# Designing an antibody against an archaeal ferredoxin family protein

The target is a ferredoxin family protein from Archaea: MQVRVNPEYCKGCGLCILVCPRGVFKQGSSLSERGYFLPIVNSPEKCANWKRKDKKRAVCEMCILTCPDHALDWDASGGKDR

The starting antibody Fv, numbered sequentially along each chain: VH: EVQLVQSGAEVKKPGESLRISCKGSGYDFTDSYMSWVRQMPGKGLEWMGRIYPDLSLTNYSPSFQGHVTLSADKSISTAYLQWSSLKASDTAIYYCARADLYGPGGLDSWGQGTLVTVSS VL: DIQMTQSPSSLSASVGDRVTITCRASQSISKIVNWYQQKPGKAPKLLIYAASRLQSGVPSRFSGRLSGTDFTLTISSLQPEDFATYYCQQQNANSGTFGQGTKVEIK

All structures and binding effects here are computed, and confirming them would take experiments.

## The loops facing target Pro21, Arg57 and Leu65

Problem: What do heavy-chain P104M and light-chain I29V do to the starting design?

Solution: The pair is predicted to be damaging. Originally, Pro104 in CDR-H3 rests against target Leu65, and Ile29 in CDR-L1 against target Pro68. The variant cannot be placed reliably, so a looser loop or poorer packing is only a guess.

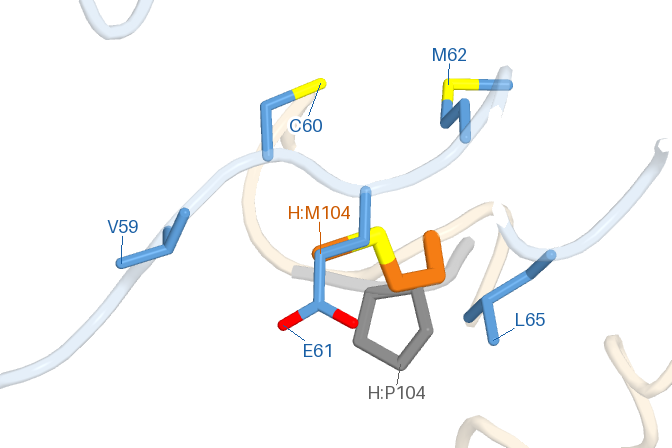
Heavy-chain P104M near target Met62 and Leu65, with the old side chain gray, the new one orange and target residues blue. Only one of the repeated predictions is pictured each time, with dashes for its possible hydrogen bonds; the text follows the consensus of the predictions, so the two can differ.

Problem: How does heavy-chain Y52S fare with light-chain A93K?

Solution: This design scores above the start and becomes the best design so far. Ser52 gives up tyrosine's contact with target Pro21 and its hydrogen bond to Arg22. The antibody shifts, however: Lys93 makes a backbone hydrogen bond with target Leu18, and heavy-chain Thr30 and Asp31 reach target Lys51. These gains may outweigh the losses.

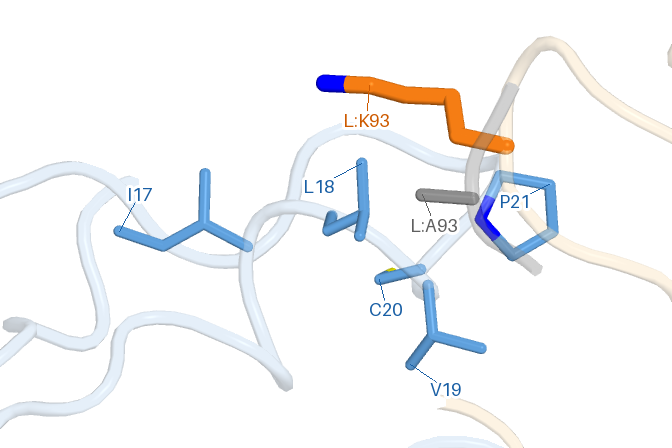
Light-chain A93K beside target Leu18 to Pro21, with the old binder overlaid on the new pose.

Problem: What happens on adding heavy-chain D31W, L101D and Y102M?

Solution: The set is predicted to be severely damaging. Beforehand, Asp31 forms salt bridges with target Lys51 and Arg57, while Leu101 and Tyr102 lie against target Ala48. No dependable pose emerges, but removing one charge and putting another at a packing position could both hurt.

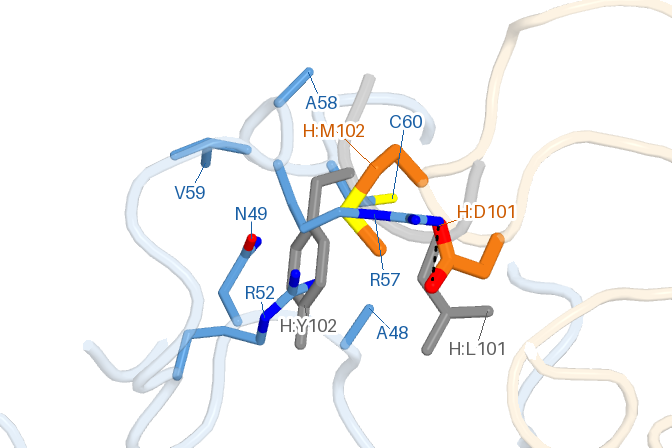
Heavy-chain Y102M and L101D near target Ala48 and Arg57.

## The surface around target Met62 and Arg22

Problem: Is there room for heavy-chain G105W in CDR-H3?

Solution: It is predicted to be tolerated, with no clear gain, and is not kept. Glycine has no lasting contact, whereas tryptophan reaches target Pro21, Cys60 and Met62. Neighbouring heavy-chain Pro104 loses target Leu65, perhaps cancelling the benefit.

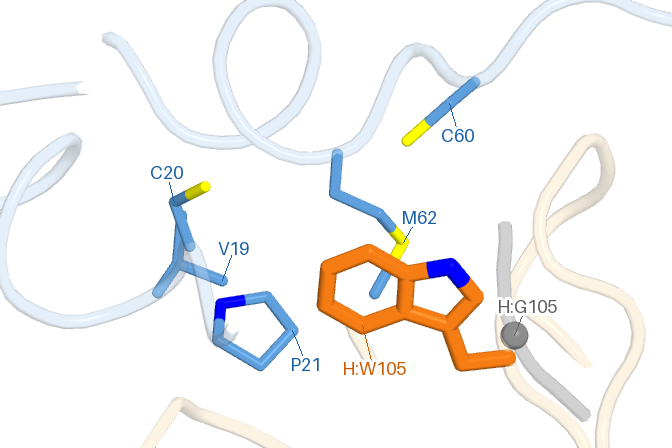
Heavy-chain G105W with target Pro21, Cys60 and Met62.

Problem: What if heavy-chain G105W comes with light-chain S30G and K93A?

Solution: The result scores about level with the best design so far, which stays. Trp105 meets target Cys60 and Met62, Gly30 only grazes target Thr66, and Ala93 keeps the backbone bond to target Leu18. Lost heavy-chain links to target Lys51 may offset the added packing.

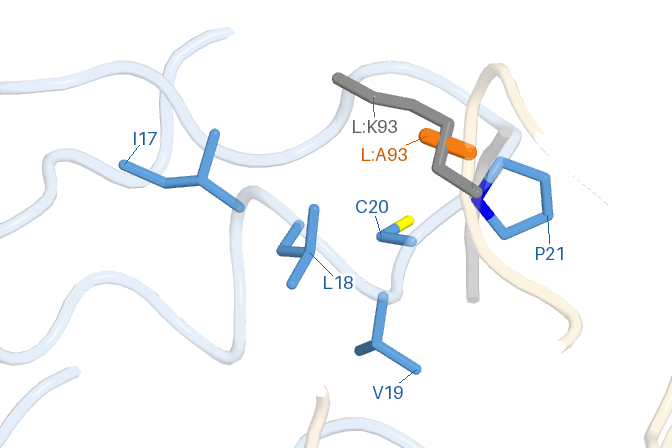
Light-chain K93A beside target Leu18, Cys20 and Pro21.

Problem: How do heavy-chain D54Q and N59I combine with light-chain K31V?

Solution: They score far below the best design so far. The original Asn59 and Lys31 only brush the target, but Asp54 pairs with target Arg22 and Lys51. Neutral glutamine cannot form those salt bridges, a possible cause that remains uncertain without a trustworthy pose.

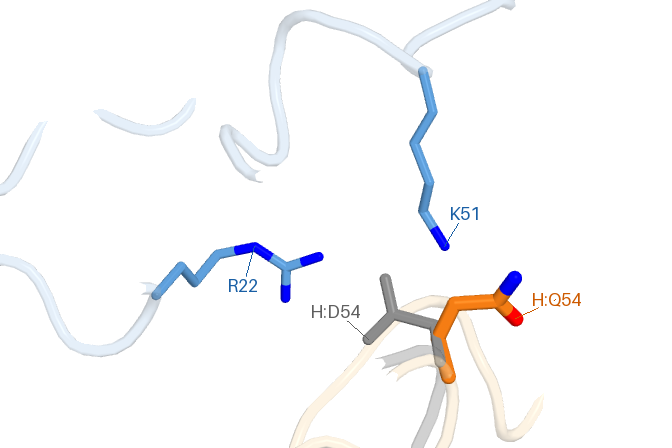
Heavy-chain D54Q, overlaid on the earlier pose, near target Arg22 and Lys51.

Problem: What about heavy-chain S52Y together with G105W?

Solution: This pairing is predicted to be damaging. Tyr52 regains target Pro21 and the hydrogen bond to Arg22, but in the shifted pose Trp105 rests only against target Met62. That may be too little to repay heavy-chain Thr30 and Asp31 letting go of target Lys51.

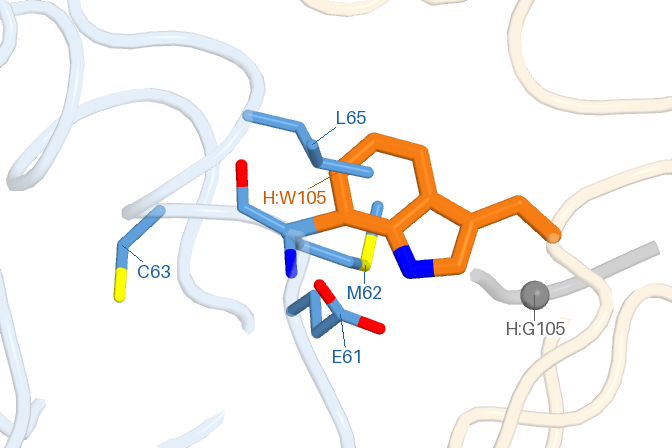
Heavy-chain G105W near target Glu61, Met62 and Leu65.

Problem: What follows from heavy-chain R50Y and D54N with light-chain K93T?

Solution: The design scores far below the best design so far. Beforehand, Arg50 lies against target Pro21, Asp54 pairs with target Arg22 and Lys51, and Lys93 meets target Leu18, Cys20 and Pro21. The new placement is unreliable, though neutralizing Asp54 is again a suspect.

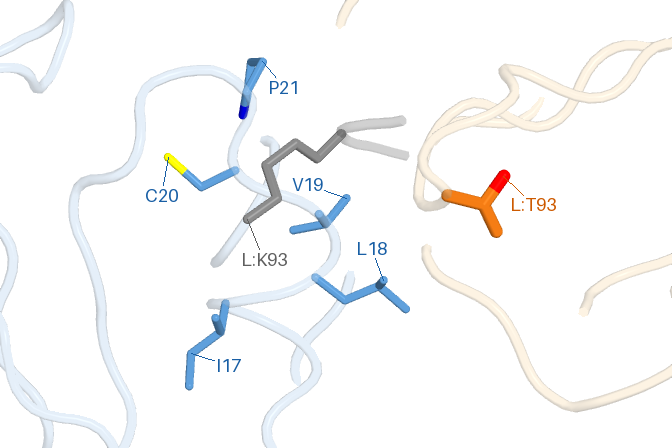
Light-chain K93T, overlaid on the earlier pose, near target Leu18 and Pro21.

Problem: What comes of heavy-chain S52Y and G105W plus light-chain S30G?

Solution: The trio is predicted to be advantageous and becomes the best design so far. The pose shifts, Tyr52 again engages target Pro21 and Arg22, and Trp105 spreads across target Cys60, Glu61, Met62 and Leu65. Where Ser30 makes glancing contact, Gly30 forms a backbone hydrogen bond with target Thr66, and light-chain Lys31 forms another with target Leu65.

Only S30G separates this design from the earlier S52Y and G105W pair. Small, flexible glycine may let CDR-L1 settle closer. The benefit seems to depend on context, since combining Gly30 and Trp105 with heavy-chain Ser52 and light-chain Ala93 brings no gain.

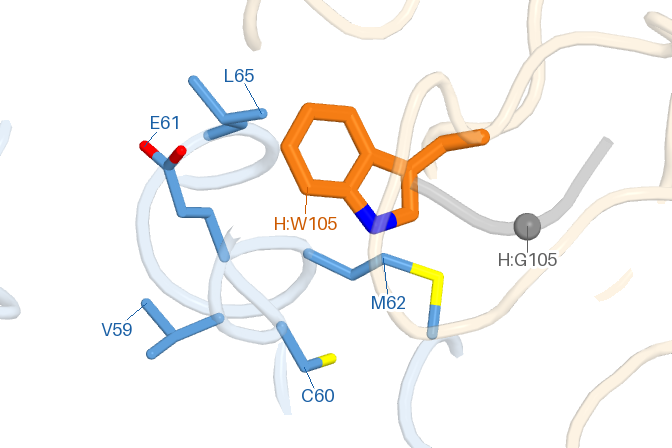
Heavy-chain G105W with target Cys60, Glu61, Met62 and Leu65.

## The loops beside target Thr66, Pro21 and Arg57

Problem: What does light-chain N92Q do in CDR-L3?

Solution: It is predicted to be highly damaging. Like asparagine, glutamine hydrogen-bonds to target Thr66. However, light-chain Gly30 loses its bond to that residue, and heavy-chain Asp54 cedes target Arg22 to heavy-chain Asp31. One extra methylene group may unsettle a close fit.

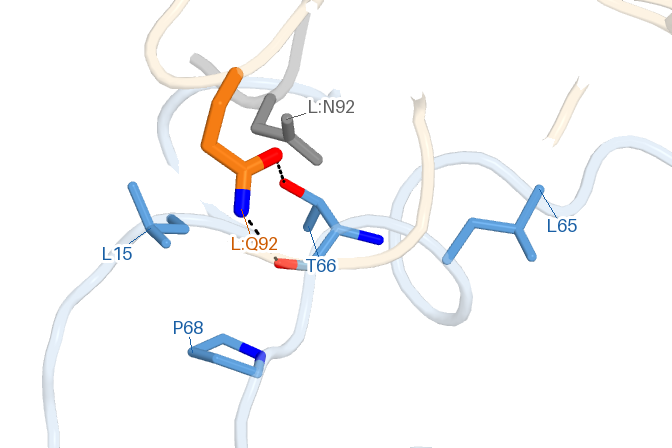
Light-chain N92Q near target Leu65, Thr66 and Pro68.

Problem: How do heavy-chain Y52G and L57Y fare with light-chain I29V?

Solution: Together they score far below the best design so far. There, Tyr52 and Leu57 both cover target Pro21, while Ile29 only skims the target. The variant has no reliable pose, but a ring at position 57 may not substitute for one at 52.

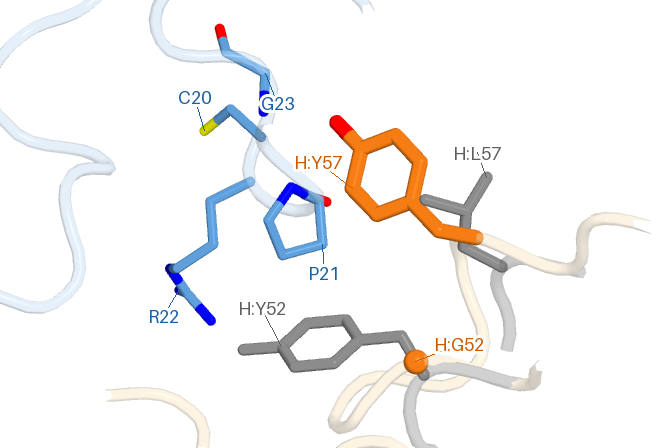
Heavy-chain L57Y and Y52G, overlaid on the earlier pose, near target Pro21 and Arg22.

Problem: What is the effect of heavy-chain D31P in CDR-H1?

Solution: This replacement is predicted to be severely damaging. Neither residue touches the target consistently in this pose, yet heavy-chain Asp100 loses its salt bridge with target Arg57. Proline's rigid backbone, or the missing negative charge, may act indirectly.

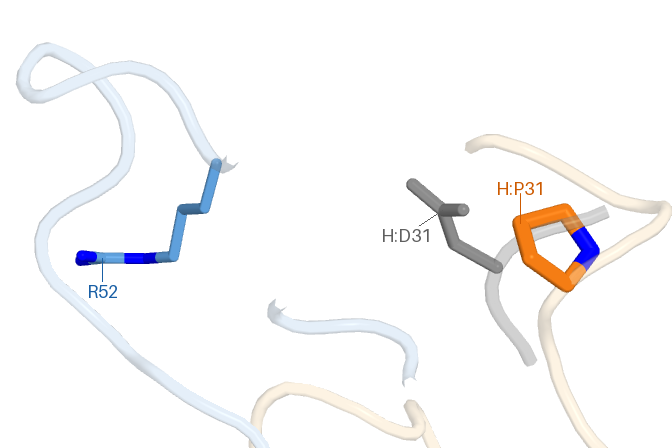
Heavy-chain D31P near target Arg52.

Problem: What if heavy-chain D54Q joins light-chain S28F and K93L?

Solution: The combination scores far below the best design so far. Gln54 cannot keep the salt bridge with target Arg22, Phe28 loses serine's faint contacts, and Leu93 holds target Leu15 but drops Leu18. Heavy-chain Trp105 also covers less surface. The lost charge may contribute, but no replacement is isolated.

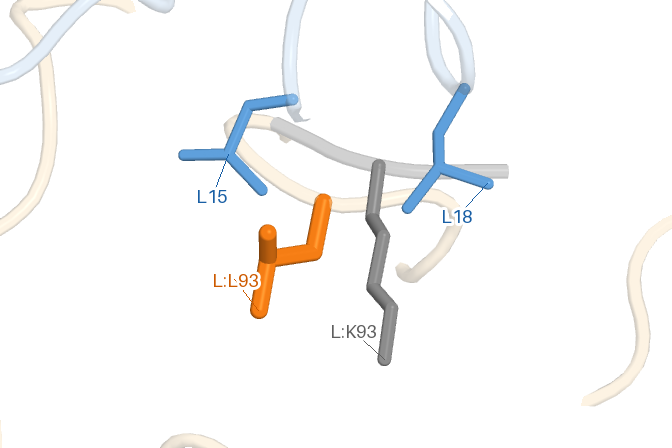
Light-chain K93L beside target Leu15 and Leu18.

Problem: How do heavy-chain P53L and L101I perform?

Solution: They are predicted to be damaging. Position 53 has no lasting target contact either way. Leu101 sits against target Pro21 and Met62, whereas isoleucine only grazes the surface. Its branch nearer the backbone may fit less well, or losing proline may reshape CDR-H2, where Leu57 releases target Pro21.

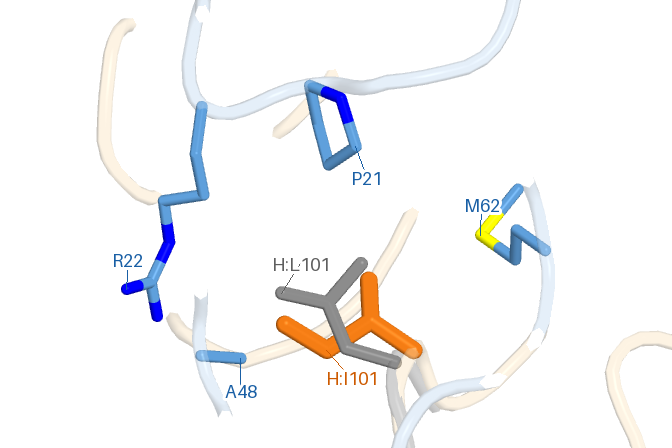
Heavy-chain L101I near target Pro21, Ala48 and Met62.

## The surface around target Glu61 and Leu18

Problem: What happens with heavy-chain L101I and Y102R plus light-chain R53N?

Solution: This set scores far below the best design so far. Beforehand, Leu101 touches target Pro21 and Met62, Tyr102 lies against target Ala48 and Arg57, and Arg53 pairs with target Glu61. With no dependable pose, repulsion from target Arg57 and a lost salt bridge remain plausible guesses.

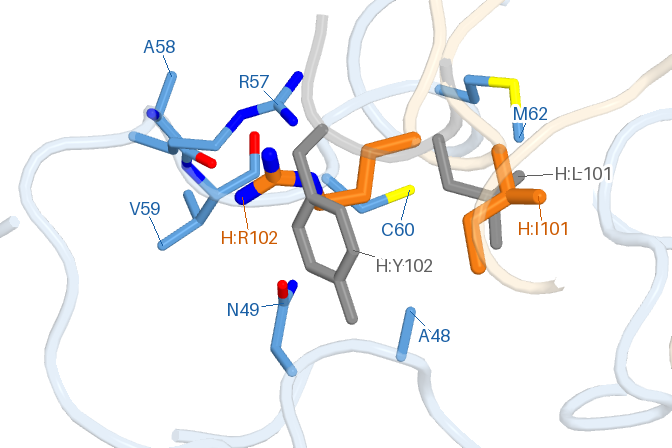
Heavy-chain Y102R and L101I, overlaid on the earlier pose, near target Ala48, Arg57 and Met62.

Problem: What does light-chain R53E do alone?

Solution: It is predicted to be highly damaging. Arginine forms a salt bridge with target Glu61, while glutamate finds no stable partner, and several contacts elsewhere disappear. The charge reversal probably turns attraction into repulsion.

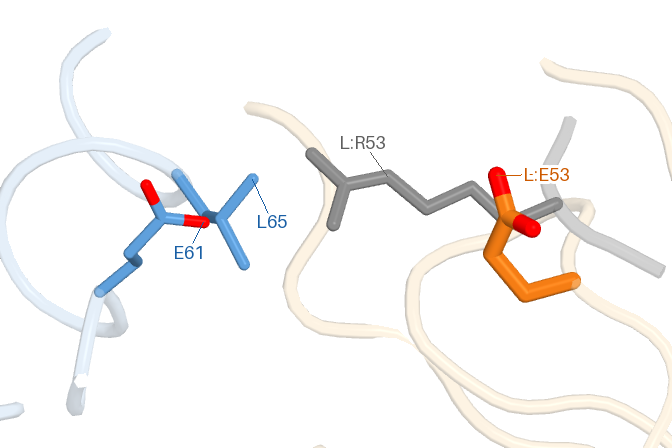
Light-chain R53E near target Glu61 and Leu65.

Problem: How does light-chain K93A fare by itself?

Solution: It is predicted to be advantageous, giving the new best design so far. Lysine touches target Leu15 and Leu18, and alanine keeps only Leu18, so the contacts do not explain the gain. In this pose, alanine may avoid the cost of holding a charge beside nonpolar side chains.

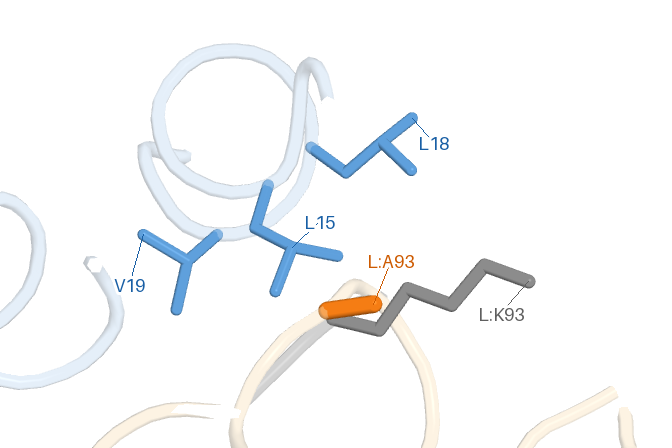
Light-chain K93A beside target Leu15, Leu18 and Val19.

Problem: What about heavy-chain L57G and W105F with light-chain A51N?

Solution: The result scores far below the best design so far. Gly57 gives up target Pro21, Phe105 retains only target Met62 from tryptophan's patch, and position 51 stays clear of the target. The CDR-L1 backbone bonds also vanish. The smaller side chains may leave the interface underfilled.

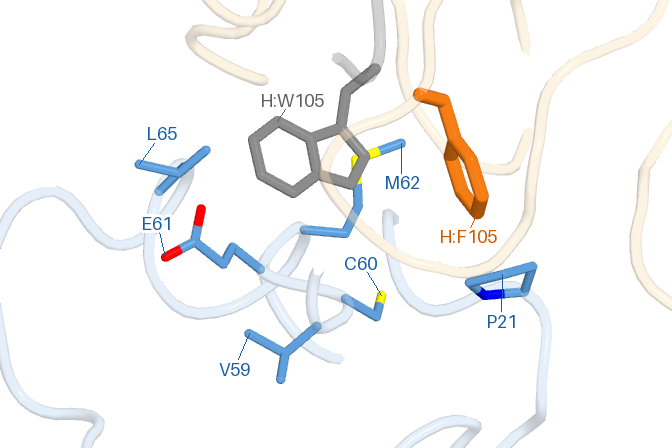
Heavy-chain W105F near target Cys60, Glu61, Met62 and Leu65.

## The whole interface

The overall best design, from the lone light-chain K93A replacement, is: VH: EVQLVQSGAEVKKPGESLRISCKGSGYDFTDSYMSWVRQMPGKGLEWMGRIYPDLSLTNYSPSFQGHVTLSADKSISTAYLQWSSLKASDTAIYYCARADLYGPWGLDSWGQGTLVTVSS VL: DIQMTQSPSSLSASVGDRVTITCRASQSIGKIVNWYQQKPGKAPKLLIYAASRLQSGVPSRFSGRLSGTDFTLTISSLQPEDFATYYCQQQNANSGTFGQGTKVEIK

It scores far above the start and has a confidently modelled interface. With heavy-chain Tyr52 and light-chain Ala93 restored, it differs only by heavy-chain G105W and light-chain S30G.

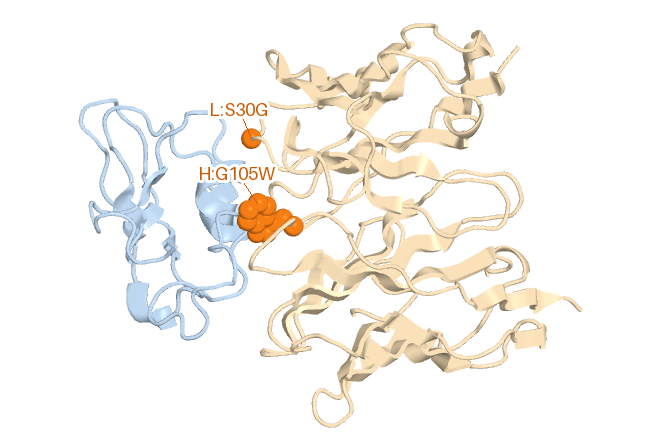
The final complex, with the target pale blue, the binder pale orange and the side chains that differ from the start as orange spheres.

In the heavy chain, the predictions favor a large aromatic, Trp105, over target Met62 and Leu65, with Tyr33, Tyr52, Leu57 and Leu101 packing around target Pro21 and Tyr102 against target Ala48. Acidic Asp54 suits target Arg22, as Asp31 and Asp100 suit target Arg57.

In the light chain, they favor positive Arg53 opposite target Glu61 and compact residues where the fit appears close: Gly30 and Asn92 at target Thr66, and Ala93 at target Leu18. Gly30 and heavy-chain Trp105 are favored together, alongside heavy-chain Tyr52.

The predictions argue against reversing light-chain Arg53's charge, lengthening light-chain Asn92 or placing proline at heavy-chain position 31. Neutralizing heavy-chain Asp54 and shrinking heavy-chain Leu57 or Trp105 also look unfavorable, though that evidence comes only from combined replacements.